# Mutations in a minibinder against a HEPN AbiU2-like protein

The target is a HEPN AbiU2-like domain-containing protein from Bradyrhizobium.

Target sequence: MPTLSVQQFQITDDIAPRDAEALTSINDEIVRLAERRRLTISVAGHLARSKIAWKIETFAEAVLYRIVALAEGTALSWNEAMPLPAFLCTRALVETVALLVDFEGRVSKLLDDEDLKGLDELAMNRIFSSRDEEWLKQSPEFKTVNALTHVEKLDKLLPGALGHYNRLSERCHPNSLGHHQMFTTTDYGNGAVTYDALKAMRDVPAIIAGLTLLAVAEHSLRELSALFERVSQLHHRMSPSPRD

Starting binder sequence: MDEDNLTLYAGFAKEDDEEYPVFFAKDKDSDTVYRLSAKKFFRLLRKHSKSLIFLDSDEYEEEVGDVEDDDDD

In silico complex, binder last:
Amino acid sequence: MPTLSVQQFQITDDIAPRDAEALTSINDEIVRLAERRRLTISVAGHLARSKIAWKIETFAEAVLYRIVALAEGTALSWNEAMPLPAFLCTRALVETVALLVDFEGRVSKLLDDEDLKGLDELAMNRIFSSRDEEWLKQSPEFKTVNALTHVEKLDKLLPGALGHYNRLSERCHPNSLGHHQMFTTTDYGNGAVTYDALKAMRDVPAIIAGLTLLAVAEHSLRELSALFERVSQLHHRMSPSPRD
Amino acid sequence: MDEDNLTLYAGFAKEDDEEYPVFFAKDKDSDTVYRLSAKKFFRLLRKHSKSLIFLDSDEYEEEVGDVEDDDDD
Repeated sequence: MPTLSVQQFQITDDIAPRDAEALTSINDEIVRLAERRRLTISVAGHLARSKIAWKIETFAEAVLYRIVALAEGTALSWNEAMPLPAFLCTRALVETVALLVDFEGRVSKLLDDEDLKGLDELAMNRIFSSRDEEWLKQSPEFKTVNALTHVEKLDKLLPGALGHYNRLSERCHPNSLGHHQMFTTTDYGNGAVTYDALKAMRDVPAIIAGLTLLAVAEHSLRELSALFERVSQLHHRMSPSPRD
Repeated sequence: MDEDNLTLYAGFAKEDDEEYPVFFAKDKDSDTVYRLSAKKFFRLLRKHSKSLIFLDSDEYEEEVGDVEDDDDD
């Protein structure tokens, strides 16, 4: 990817040193992932004879773009003192990384089972997934998997991930608890409610915890990259020209 | 520290009503716990992502005993 300005957290002198150290490492990870992005993935070249491998690679690349966009959205929102959008982007990033980790695991298992048809079905499902009821009546194979299901699977691999996801989600709900965590303080002794648009700026540790998953995403993307050639090799074995 | 034999922890510590992020590694074969800089934690996590455990602030004090600092980056 050509060097474009990559949105990062602004680390000012009034940020606690412990948070600043974590945000510095998060910024490095945002840059690392952004530099991994490619402009074009062609079916020509090393993937020329496997459209299935190409589909898997193109989906993984779209997920990489989404992760970077969400990380940049988090940093931009935080820099502009907009904690609600920052929490929304972080929650979506956790969901996206959970989807990526699940996808990596399923590609690996289908390869171990030599299930080329299953690999194609998985790739097609992920590329064309939808929740449109009319579309799904005609093409039920494109039903979108629930994001919470992916986060629950992630929690089995990375214990505590669901707990941090729920902590982010509590701030995102348009309900009494979400409003309290984001904007209000209730003084029952004086019968008063105080509103503060910036109350949740103090909750940067919740964002930091979610953004540790950027490193998990980098690892998953590298593991997937190692699998692309194996998918192509399986495809060619399943459809070879005969030899002796 | 055997970097290939670690469980990685991301959690929170609490001091005077203020939470802050903390990062640790624990050797899988001993009770040794290493406090990590964020830089080292992310480097290790990129290599060993499936070794991550998330803790909240209450769980932090239960899961770690004596802590050794490791600031080698």

Every structure and binding outcome here comes from computation, and none has been measured.

Trial 1. Compared with the starting design, the first parent, Phe54Asn is predicted to bind far more weakly. In the binder's fourth strand, Phe54 lies against target Gly160, Ala161, His164 and Leu213 and forms a backbone hydrogen bond with Pro159. Asparagine loses all of this and only grazes target Leu157 as the binder shifts position. A small polar amide seems a poor replacement for the ring on this largely nonpolar patch. The parent stays.

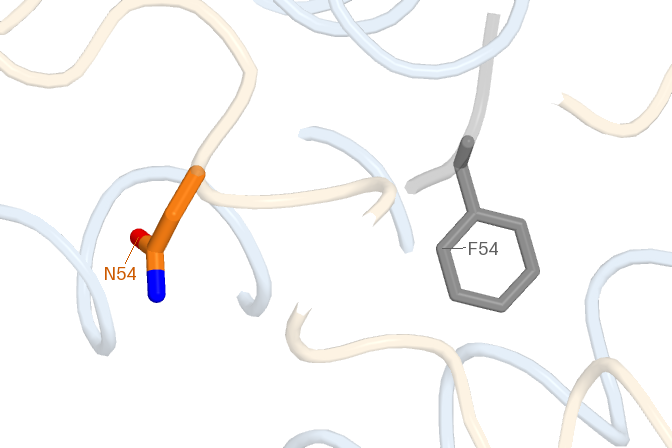
Phe54Asn, with the old binder laid onto the new pose, the old side chain gray and the new one orange; target residues, blue in these close-ups, are too distant to appear. Throughout, dashed lines are the polar contacts of just the one model drawn; only those that persist from model to model count as bonds in the text.

Trial 2. For Arg46Ala with Phe54Gln, predicted binding falls steeply. Arg46, in the binder's helix, forms a salt bridge with target Glu29 and rests against Arg32, Ala215 and Glu218. Alanine keeps Ala215 and makes backbone hydrogen bonds to target His219 and Arg222, while Gln54 finds no stable partner and the binder again moves. Given the first trial, losing Phe54 could be explanation enough, so the cost of Arg46Ala is unknown. Neither mutation is kept.

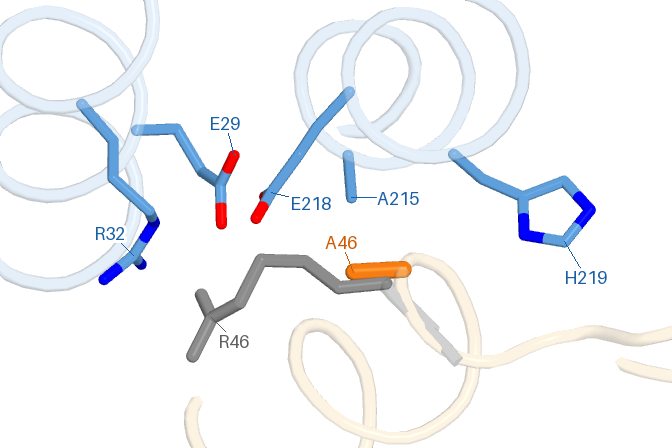
Arg46Ala, with target Glu29, Arg32, Ala215, Glu218 and His219.

Trial 3. Tyr20Asp sends predicted affinity down. In the binder's second strand, both side chains touch target Arg18, but aspartate also brings its negative charge close to target Asp19. Binder Phe12 loses contact with target Arg167 and Ala206. Charge repulsion and the missing ring may both contribute, and the parent keeps Tyr20.

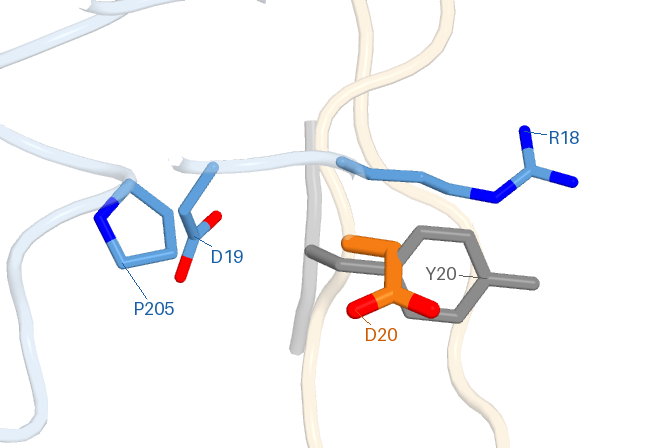
Tyr20Asp, with target Arg18, Asp19 and Pro205.

Trial 4. Against the parent, the variant with Glu15Gln and Ala38Phe is predicted to be the weaker binder. Neutral glutamine gives up the salt bridge between the binder's first strand and target Arg18. Phe38, in the helix, reaches Arg18 while retaining alanine's contacts with target Glu21 and Ala22, but binder Phe41 leaves target Thr212. Either the lost charge pair or the added bulk could be responsible, and both mutations are dropped.

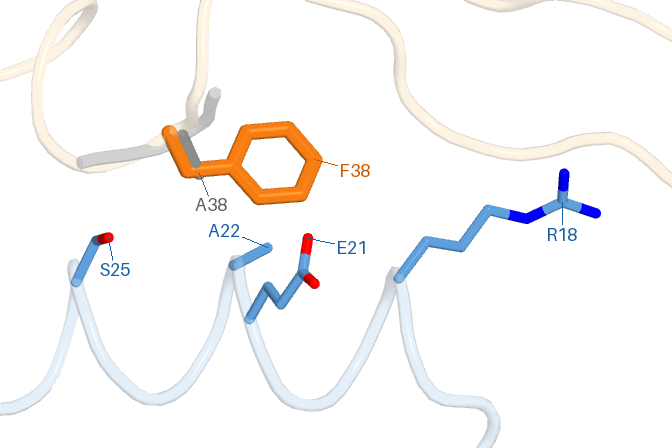
Ala38Phe, with target Arg18, Glu21, Ala22 and Ser25.

Trial 5. With Pro21Ala, binding is expected to rise. Proline, in the binder's second strand, touches target Asp19 and Ile208; alanine keeps only Ile208. Nearby, binder Phe23 gains contact with target Thr212, although binder Glu19 approaches the like-charged target Asp203. Proline restricts the backbone and lacks an amide hydrogen, so its removal may let the strand settle more comfortably. This variant becomes the parent.

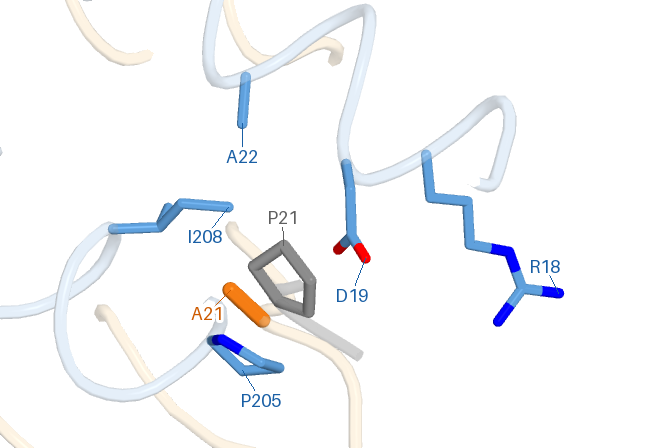
Pro21Ala, with target Arg18, Asp19, Ala22, Pro205 and Ile208.

Trial 6. Phe42Leu leaves predicted affinity about level. Leucine occupies the same place in the binder's helix, against target Ser25, Ile26 and Thr212, which suggests that an aliphatic side chain serves here as well as a ring. Binder Ala38 and Lys39 gain backbone hydrogen bonds to target Glu21, while binder Phe23 leaves target Ala22. The parent is unchanged.

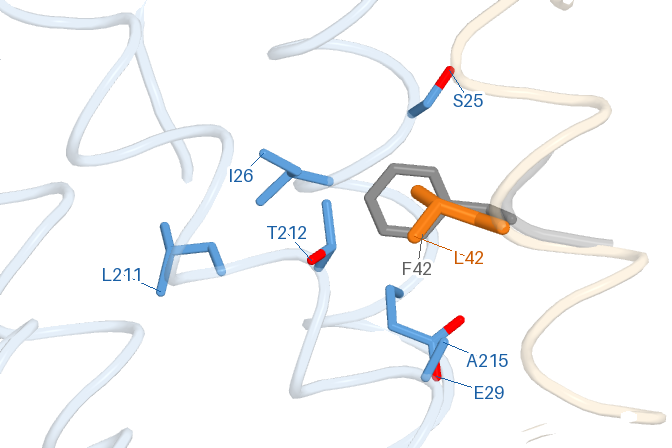
Phe42Leu, with target Ser25, Ile26, Glu29, Leu211, Thr212 and Ala215.

Trial 7. The Leu52Trp variant is modelled as a weaker binder than the parent. Leu52, in the binder's fourth strand, rests on target Leu158. Tryptophan extends to Ala161 and Leu213 as well, but binder Ser49 loses target Val216. The indole may crowd an area already served by binder Phe54, so touching more of the target need not help. Leu52 stays.

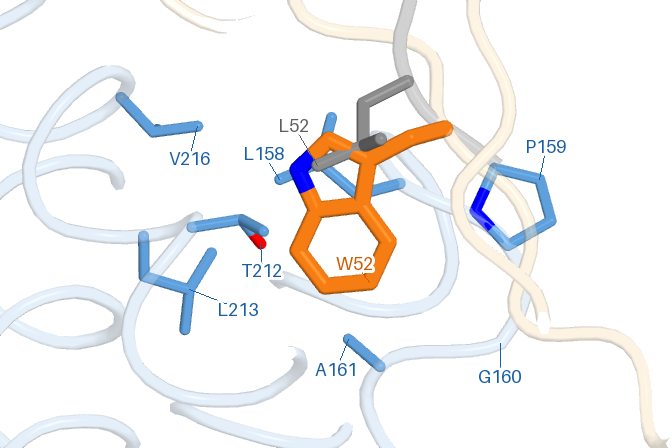
Leu52Trp, with target Leu158, Pro159, Gly160, Ala161, Thr212, Leu213 and Val216.

Trial 8. For Ala10Gly with Leu45Tyr, the model expects binding to drop sharply. Leu45, in the binder's helix, covers target Thr212, Ala215 and Val216; tyrosine no longer touches Thr212. In the first strand, glycine loses alanine's marginal contact with that same threonine. A poorly fitting ring or a more flexible strand could explain the drop, and the trial cannot separate them. Both mutations are discarded.

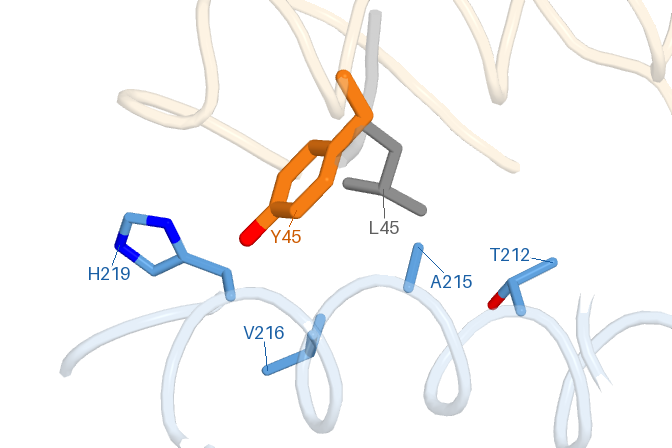
Leu45Tyr, with target Thr212, Ala215, Val216 and His219.

Trial 9. Leu6Ile has little effect on predicted affinity. Neither isomer, in the binder's first strand, makes lasting contact with the target, which fits the result. Elsewhere, binder Arg46 gains a backbone hydrogen bond to target Arg222, and binder Tyr20 loses a hydrogen bond to target Arg18. The parent stands.

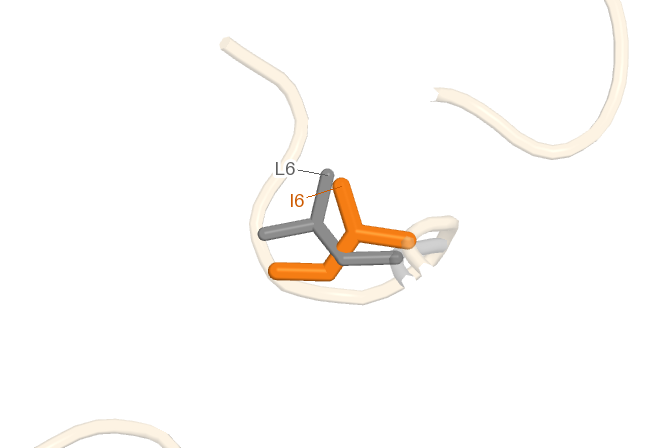
Leu6Ile, with no target residue near enough to be drawn.

Trial 10. Beside the parent, Ser37Tyr is predicted to be an equally good binder. In the loop before the binder's helix, serine only brushes target Glu21, whereas tyrosine lies against it. Binder Ala21 gains target Pro205, but binder Phe12 loses target His164. These changes may offset one another, or a ring on a charged residue may simply add little. Ser37 remains.

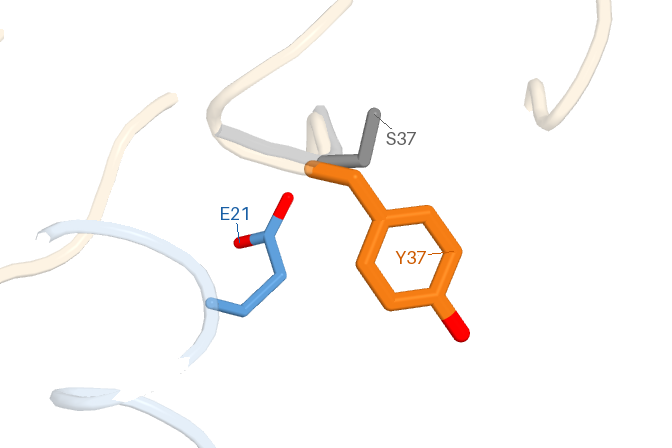
Ser37Tyr, with target Glu21.

Trial 11. For Phe42Leu with Ser49Gly, binding is expected to hold. Leu42 again preserves the contacts with target Ser25, Ile26 and Thr212. In the loop after the binder's helix, Ser49 rests on target Val216 and His219, while glycine only skims these and Leu158. Since Phe42Leu alone is about neutral, the serine side chain appears dispensable. The pair is not adopted.

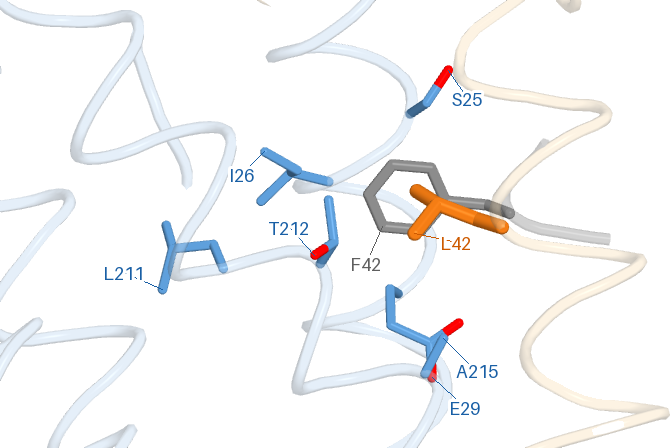
Phe42Leu, with target Ser25, Ile26, Glu29, Leu211, Thr212 and Ala215.

Trial 12. Gly11Ala with Phe42Leu sends predicted affinity up. The contacts change just as with Phe42Leu alone, including the backbone hydrogen bonds to target Glu21, so they do not explain the gain. The comparison points to Gly11Ala, at least alongside Leu42, although neither glycine nor alanine at this position steadily touches the target. Alanine may stiffen the binder's first strand beside Phe12. Both mutations enter the parent.

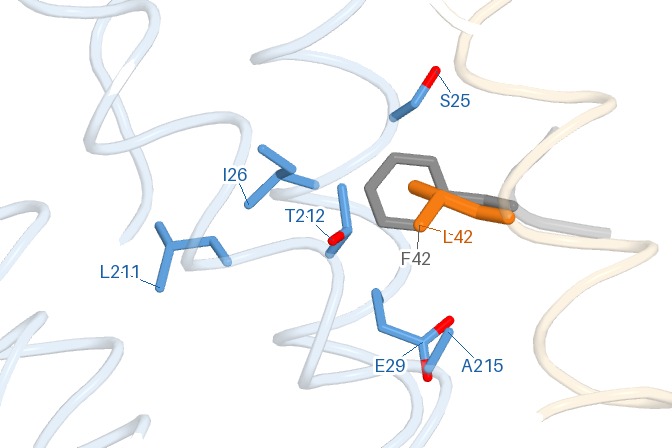
Phe42Leu, with target Ser25, Ile26, Glu29, Leu211, Thr212 and Ala215.

Trial 13. Relative to the parent, the variant with Lys39His and Leu45Trp is expected to bind more weakly. His39 keeps lysine's backbone hydrogen bonds to target Glu21 and Ser25. Trp45 retains target Ala215 and Val216 and hydrogen-bonds to the Ala215 backbone but, like tyrosine, loses Thr212. Binder Leu42, Arg46 and Ser49 also lose contacts. Bulk at position 45 is the likelier cause, though it is not tested alone. Neither mutation is retained.

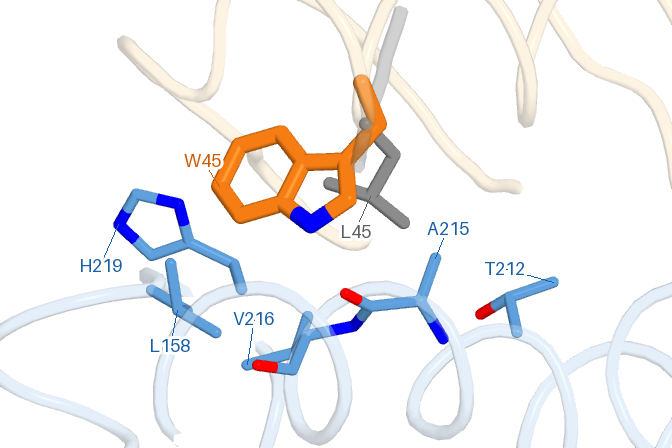
Leu45Trp, with target Leu158, Thr212, Ala215, Val216 and His219.

Trial 14. For Tyr20Leu with Arg46Asp, predicted binding falls. Leucine loses tyrosine's packing and hydrogen bond with target Arg18 and only grazes target Asp19 and Pro205. Asp46 exchanges the salt bridge to target Glu29 for bridges to Arg32 and Arg222, but sits near the like-charged Glu218. This mixed surface offers either charge both attraction and repulsion, and the blame cannot be assigned to one mutation. The parent is kept.

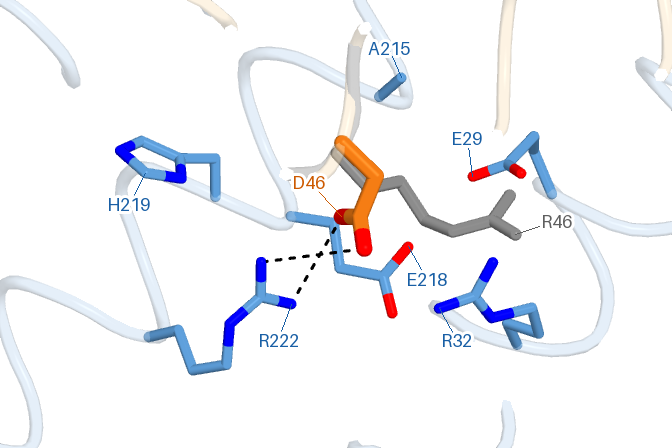
Arg46Asp, with target Glu29, Arg32, Ala215, Glu218, His219 and Arg222.

Trial 15. With Lys39Arg, predicted affinity is essentially flat. Arginine preserves the positive charge in the binder's helix and the backbone hydrogen bonds to target Glu21 and Ser25. Histidine also keeps those bonds, so they seem to depend little on the side chain. Lys39 stays.

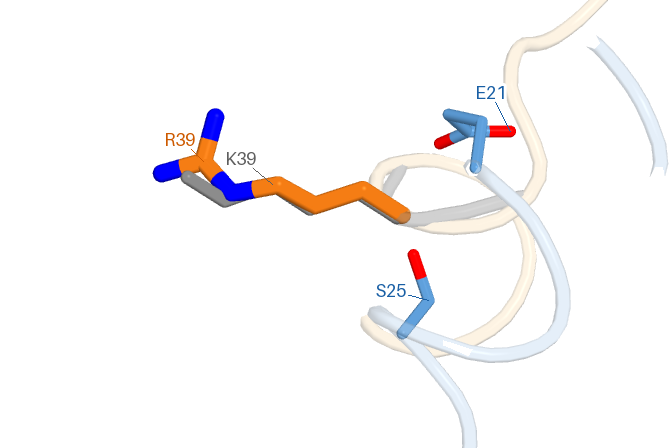
Lys39Arg, with target Glu21 and Ser25.

The best design overall is the variant from trial 12, carrying Gly11Ala, Pro21Ala and Phe42Leu. It is predicted to bind far better than the starting design, with a confidently modelled interface.

Final binder sequence: MDEDNLTLYAAFAKEDDEEYAVFFAKDKDSDTVYRLSAKKFLRLLRKHSKSLIFLDSDEYEEEVGDVEDDDDD

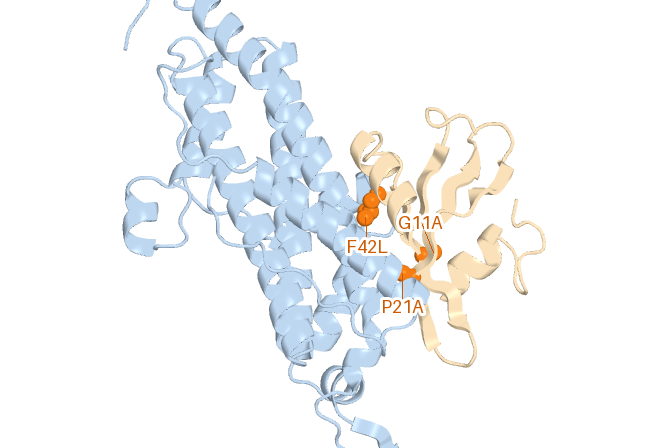
The final complex, with the target pale blue, the binder pale orange and side chains that differ from the start as orange spheres.

For this target, the predictions favor well-fitted nonpolar side chains at the center of the interface. The clearest case is binder Phe54, on target Gly160, Ala161 and Leu213. Leucine suits binder position 52, on target Leu158, and probably position 45, on target Thr212, Ala215 and Val216. Position 42 accepts leucine or phenylalanine. Binder Phe12 covers target His164, Arg167, Pro205, Ala206 and Ala209, and binder Phe23 and Phe41 meet target Thr212, though these rings remain untested.

Around this center, the predictions favor binder Tyr20 against target Arg18 and alanine at binder position 21, along with alanine at 11 when Leu42 is present. The best design also retains salt bridges from binder Glu15, Glu19 and Arg46 to target Arg18, Arg167 and Glu29, respectively, although no trial isolates their value. Binder positions 6, 37, 39 and 49 appear to tolerate some change. The predictions argue against small polar residues at binder position 54, aspartate at 20, proline at 21, tryptophan at 52 and, less certainly, large aromatic rings at 45.